Engineer: A phenylalanine in a loop stands out as the only aromatic residue at this site on the target, a DUF4440 domain-containing protein from Streptomyces. The binder is a nanobody, numbered sequentially along its chain.

Target: MGVRRWWRSRKASAQIERIVDAVNSGHALVADATAYEASGVRQGVAGVLEVYDDHVHFTANSELTAADGGWRTSRSQIAGVRDGDEPGELVIAFRTPGPFQTIVVTPFMHSDKWRTLAAG

Starting nanobody: QVQLVESGGGLVQAGGSLRLSCAASGFTFSNSFSHWYRQAPGKEREWVAAILGPRGVTHYADSVKGRFTISRDNAKNTVYLQMNSLKPEDTAVYYCNVKSFEDYPFADRYWGQGTQVTVSA

The two are predicted to dock like this:
Amino acid sequence: MGVRRWWRSRKASAQIERIVDAVNSGHALVADATAYEASGVRQGVAGVLEVYDDHVHFTANSELTAADGGWRTSRSQIAGVRDGDEPGELVIAFRTPGPFQTIVVTPFMHSDKWRTLAAG
Amino acid sequence: QVQLVESGGGLVQAGGSLRLSCAASGFTFSNSFSHWYRQAPGKEREWVAAILGPRGVTHYADSVKGRFTISRDNAKNTVYLQMNSLKPEDTAVYYCNVKSFEDYPFADRYWGQGTQVTVSA
Repeated sequence: MGVRRWWRSRKASAQIERIVDAVNSGHALVADATAYEASGVRQGVAGVLEVYDDHVHFTANSELTAADGGWRTSRSQIAGVRDGDEPGELVIAFRTPGPFQTIVVTPFMHSDKWRTLAAG
Repeated sequence: QVQLVESGGGLVQAGGSLRLSCAASGFTFSNSFSHWYRQAPGKEREWVAAILGPRGVTHYADSVKGRFTISRDNAKNTVYLQMNSLKPEDTAVYYCNVKSFEDYPFADRYWGQGTQVTVSA
């Protein structure tokens, strides 16, 4: 094992630690996600979505190693949830205007809870 | 370049045990969400187990709790799935899936090619 390969991996960023803690504690629903802007453009932004009781937080993959950042909005901005085009995908719609209109998630846990985000 | 190689699958009688391995190159598992998924013929892919983050906290699907154990050896850069008390319903291709949070390359979700587990009655 080369020294160069391993020394840079000793610490996780604050954003990564938040995401890991959110999953492990159960304080948020967390999933891999692709966020799409309101323009309807097919190119999405890959990242991670956290859904808390009062807000959501989307962190792009390019932002994960930064100390902070990402997009946050109130939980009340979720307009609906529907099945996506591929098995296991769910599409979360947000009220406009905002930078993202939809976020597609692929949950590994709690699929039923994800499906009911807009019901409450 | 991230590569995941699963091994350890095979044919086993009901009640038996198998240990699956997922060896990784190109990142370390300590800064990752590591998962096992499975897919039986004609069914959707199903999440089985996860080992998450530096503390290695584990989570399991209800269908495997008490029978399967996910573990990780950071020195060997390998994630394991110990499967005990196997049932015919466990028959599937098992996939390793990882999202790495490494410092230098941004990680995507990576899948292995899968390893077949067949449990005979």

Analyst: That residue is Phe108, and the site also takes in helical residues such as Val23 and Asn61, and Asp32 on a strand. All structures and binding effects here are computed, with no laboratory measurement behind them.

Engineer: What does F101Y/R109L do in CDR3?

Analyst: It is expected to hurt. In the starting design, binder Phe101 rests against target Ile16 and Leu64, while binder Arg109 forms a salt bridge with target Asp32. The mutant has no reliable pose. A hydroxyl may suit that greasy patch poorly, and leucine offers Asp32 no polar partner, but the effects cannot be separated.

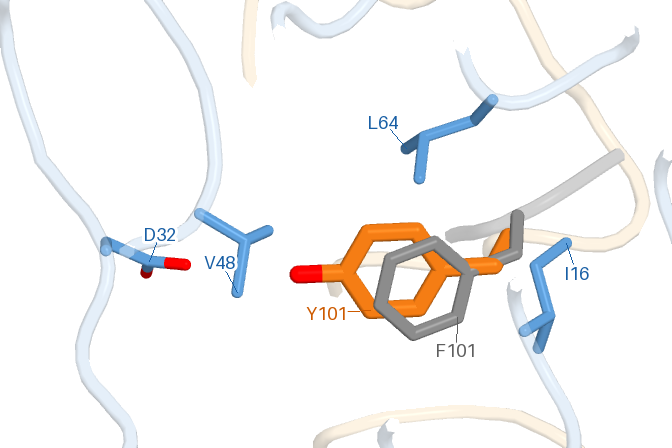
F101Y near target Ile16, Asp32, Val48 and Leu64, with the old side chain gray, the new one orange and target residues blue. These views use one predicted model apiece and draw its polar contacts as dashes; only those that persist from model to model count as bonds in the text.

Engineer: And V57H/R109Y?

Analyst: This pair should also hurt relative to the start. Binder Val57, in CDR2, lies against target Asn24. Histidine adds bulk there, and tyrosine removes the charge facing Asp32. No dependable placement emerges, and either mutation could be responsible.

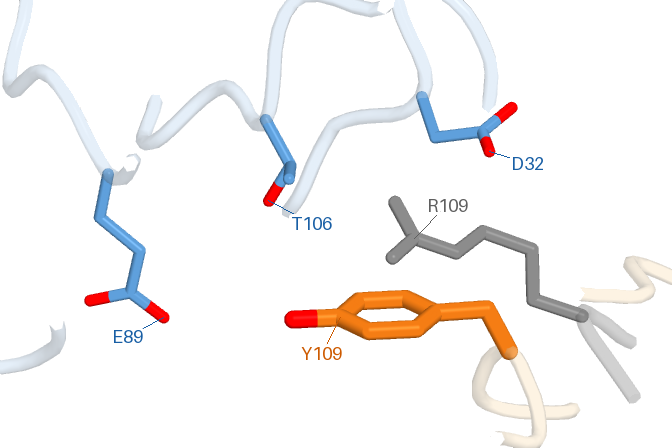
R109Y with target Asp32, Glu89 and Thr106.

Engineer: How does L52Q/R109K compare?

Analyst: The prediction is that it hurts, leaving the pose uncertain. Lysine keeps the charge at binder position 109, but glutamine puts a polar amide where CDR2's Leu52 meets target Val23. That mismatch is a plausible cause, though untested alone.

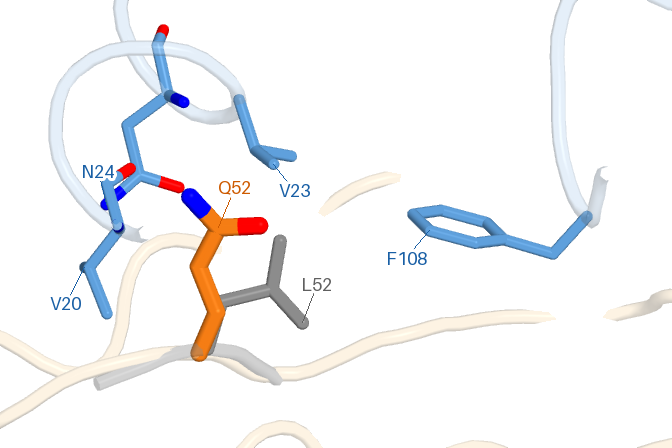
L52Q laid onto the earlier pose, beside target Val20, Val23, Asn24 and Phe108.

Engineer: What about H59Y alone?

Analyst: Expect it to hurt. Binder His59, in CDR2, sits against target Met109, and with tyrosine the complex is no longer modelled convincingly. Perhaps the longer side chain does not fit.

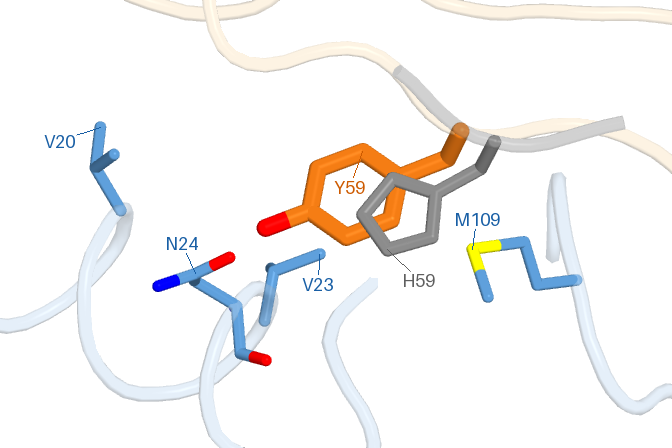
H59Y with target Val20, Val23, Asn24 and Met109.

Engineer: And Y104W in CDR3?

Analyst: Tryptophan is predicted to hurt. Binder Tyr104 only grazes target Arg5, yet the mutant lacks a trustworthy pose. So faint a contact does not explain the result.

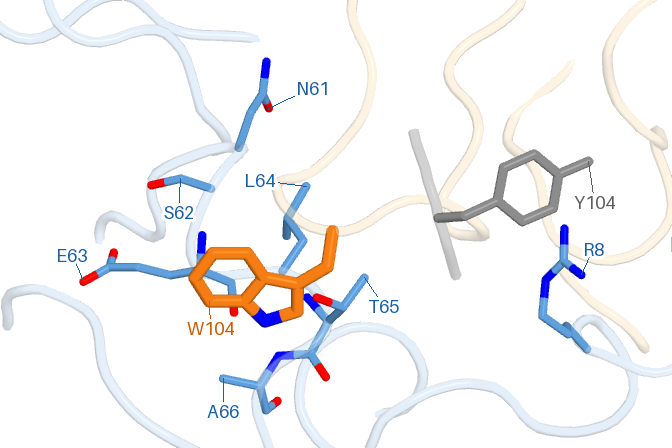
Y104W overlaid on the earlier pose, near target Arg8, Asn61, Ser62 and Leu64.

Engineer: What happens with R55T?

Analyst: It is expected to hurt, and its placement is unresolved. Binder Arg55, in CDR2, makes a salt bridge with target Asp21. Short, neutral threonine cannot replace that pairing, which may matter in the starting pose.

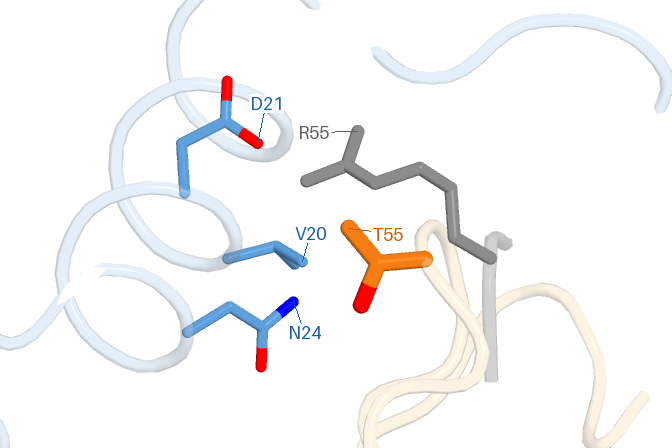
R55T placed on the earlier pose, with target Val20, Asp21 and Asn24.

Engineer: How does N31H/D103E/F106Y fare?

Analyst: Together these should hurt. In the start, CDR1's Asn31 hydrogen bonds to the backbone of target Ser9, binder Asp103 leans on target Arg8, and binder Phe106 has no consistent partner. Each mutation enlarges a side chain, but without a credible pose none can be singled out.

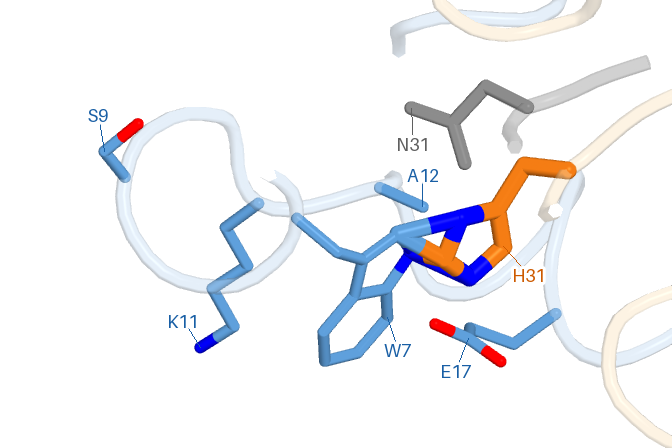
N31H among target Trp7, Ser9, Lys11, Ala12 and Glu17.

Engineer: What of A50F/L52N in CDR2?

Analyst: This mutant is also predicted to hurt, with no clear docking position. Binder Ala50 just brushes target Phe108, so a large ring might crowd it. Asparagine, like glutamine earlier, offers a polar group to hydrophobic target Val23.

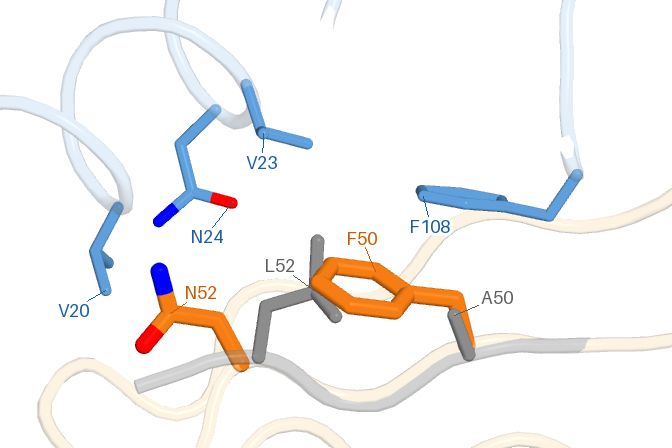
A50F/L52N laid onto the earlier pose, with target Val20, Val23, Asn24 and Phe108.

Engineer: And L52Q/R55K?

Analyst: The combination is expected to hurt, and the pose is again doubtful. Lysine could in principle still pair with target Asp21. Suspicion falls on replacing leucine beside target Val23, although lysine's different geometry may contribute.

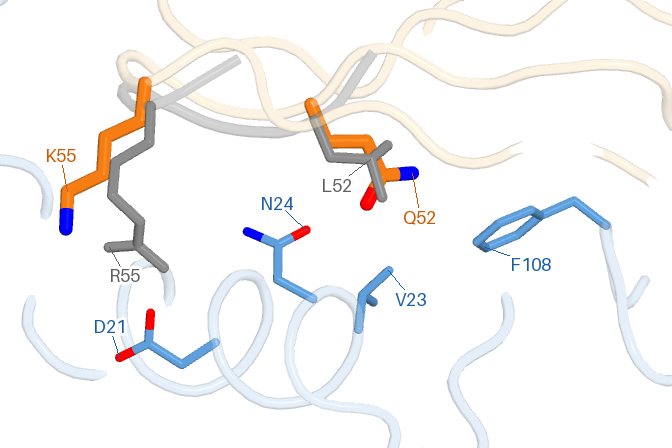
L52Q/R55K with target Asp21, Val23, Asn24 and Phe108.

Engineer: What does G26Y/R55S/F106Y give?

Analyst: A mutant predicted to hurt, with no settled pose. CDR1's Gly26 only skims target Arg5, and tyrosine could restrict that loop. Serine gives up the salt bridge to target Asp21, and binder position 106 has no steady contact to lose. The starting design remains the current lead.

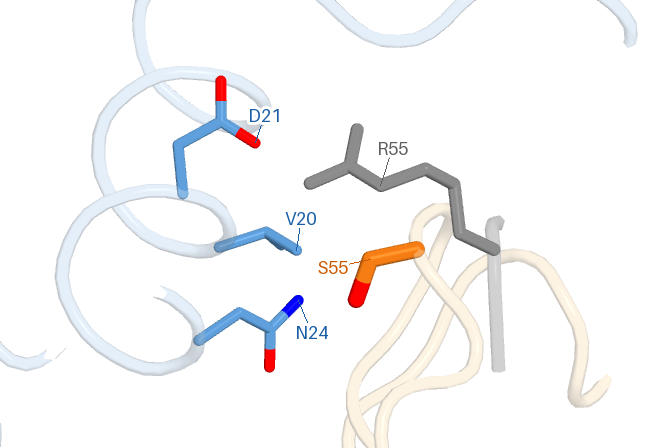
R55S overlaid on the earlier pose, beside target Val20, Asp21 and Asn24.

Engineer: How about K99R/E102D/Y104Q, all in CDR3?

Analyst: This is expected to help, and all three mutations enter the current lead. Binder Arg99 does what lysine did, packing and forming a salt bridge with target Asp32 while hydrogen bonding to target Asn61. Binder positions 102 and 104 lose their faint touches on target Ser9 and Arg5. Arginine's broader charged group may span its two partners better, but the contacts do not show which mutation matters.

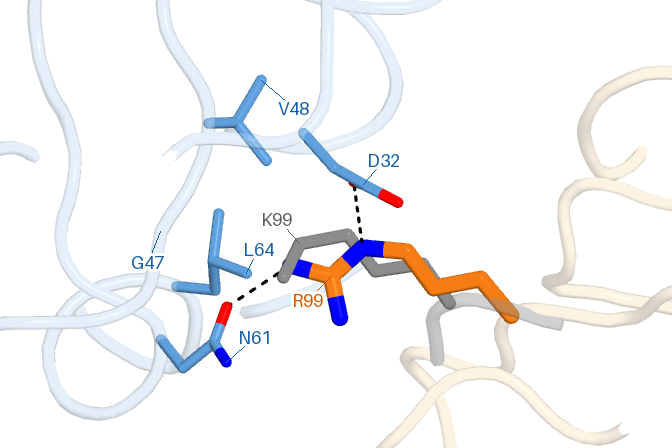
K99R with target Asp32, Gly47, Val48, Asn61 and Leu64.

Engineer: What does R109N do to that lead?

Analyst: It should help, so it is carried forward. The salt bridge from binder position 109 to target Asp32 becomes a hydrogen bond. The pose shifts, and the backbone of binder Ala107 regains a hydrogen bond to target Asn61 seen in the start. With Arg99 already supplying charge, a compact polar neighbor may suit Asp32 better than another long side chain.

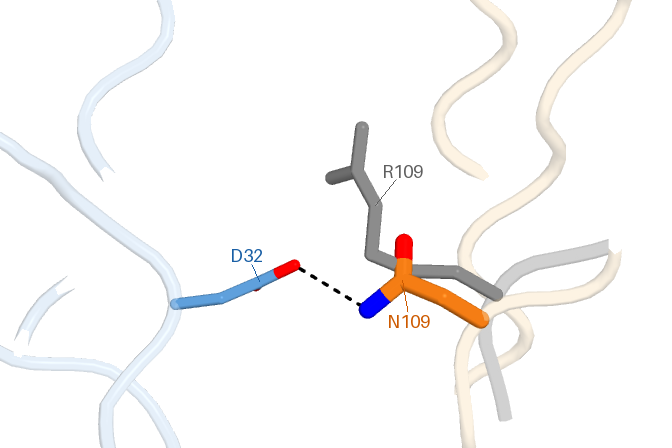
R109N with target Asp32.

Engineer: And R99G/F101D?

Analyst: This is predicted to hurt badly against the current lead, and no reliable pose remains. Glycine removes the side chain linking target Asp32 and Asn61, while aspartate brings charge to the patch at target Ile16 and Leu64. Both look costly, though their shares are unknown.

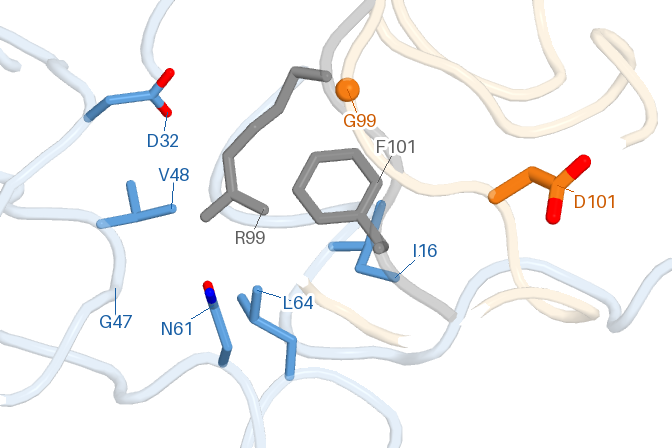
R99G/F101D laid onto the earlier pose, with target Ile16, Asp32, Asn61 and Leu64.

Engineer: What comes of L52I/Q104Y?

Analyst: The pair is expected to help greatly, and both join the current lead. Where leucine met only target Val23, binder Ile52 also reaches target Asn24 and Phe108, and its backbone hydrogen bonds to Asn24. Binder Gln104 had no steady partner, whereas the restored tyrosine lies against target Asn61 and Ser62. Binder Phe33 gains contact with Phe108 too.

Broader packing probably explains the gain, though neither mutation is isolated. The salt bridge between binder Arg55 and target Asp21 disappears, so it seems dispensable in this arrangement.

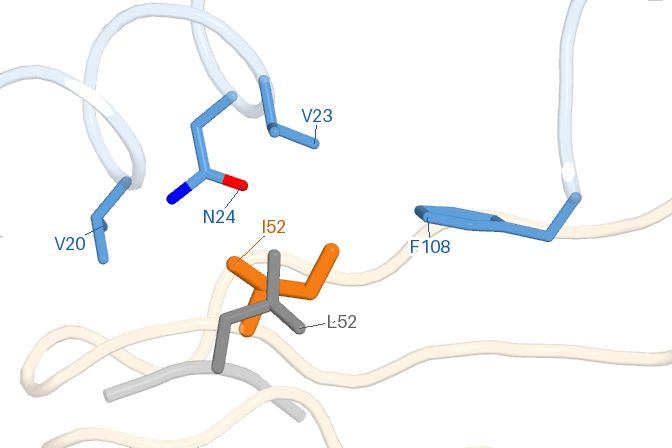
L52I with target Val20, Val23, Asn24 and Phe108.

Engineer: And F101L/F106M?

Analyst: Little change is expected, so the current lead stays. Binder Leu101 covers target Ile16 and Leu64 as phenylalanine did, suggesting that hydrophobicity matters more than a ring. Binder position 106 still has no regular partner. Elsewhere, binder Phe33 trades target Val20 for Val30, binder His59 packs against target Asn24, and binder Arg99 hydrogen bonds to the backbone of target Gly47, without net benefit.

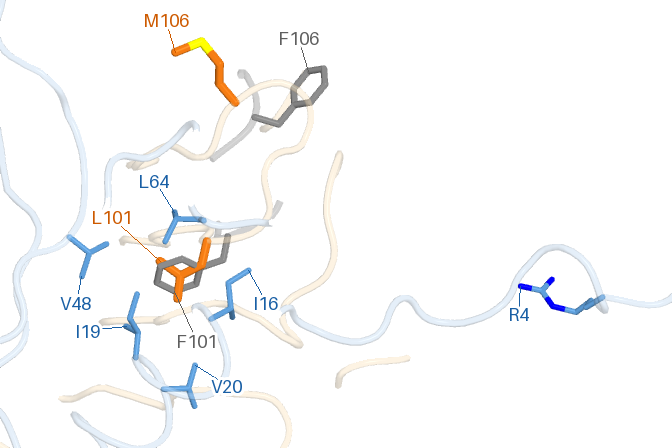
F101L/F106M with target Arg4, Ile16, Ile19, Val20, Val48 and Leu64.

Engineer: Which design is best overall?

Analyst: The one carrying L52I/K99R/E102D/R109N, with position 104 back to its original tyrosine. It is predicted to be far better than the start, with a confidently modelled interface.

Final nanobody: QVQLVESGGGLVQAGGSLRLSCAASGFTFSNSFSHWYRQAPGKEREWVAAIIGPRGVTHYADSVKGRFTISRDNAKNTVYLQMNSLKPEDTAVYYCNVRSFDDYPFADNYWGQGTQVTVSA

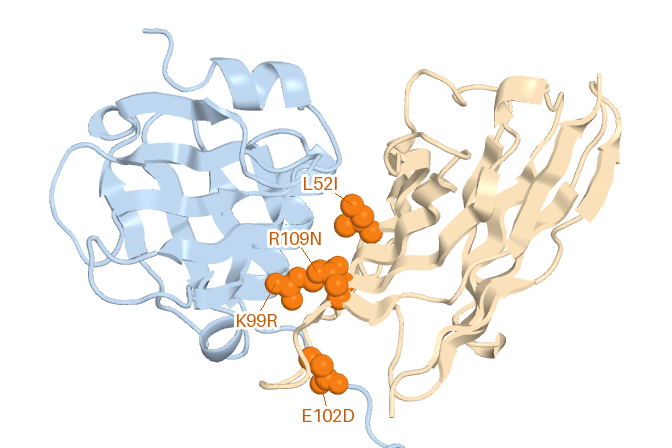
The whole final complex, with the target pale blue, the binder pale orange and side chains that differ from the start as orange spheres.

Engineer: What does this target want from a binder?

Analyst: The predictions favor hydrophobic and aromatic cover around target Val20, Val23, Phe108 and Met109, shared among binder Phe33, His35, Trp47, Ile52 and His59. Target Asn24 takes hydrogen bonds from His59 and the Ile52 backbone, while target Ile16 and Leu64 accept phenylalanine or leucine at binder position 101.

On the polar side, they favor binder Arg99 bridging target Asp32 and Asn61, compact Asn109 beside Asp32, and Tyr104 against target Asn61 and Ser62. Binder Asp103 adds a salt bridge to target Arg10.

They argue against tyrosine at binder position 59, tryptophan at 104 and, in the starting pose, threonine at 55. On the evidence of combined mutations, they also discourage polar side chains at 52 or 101 and removing the side chain at 99.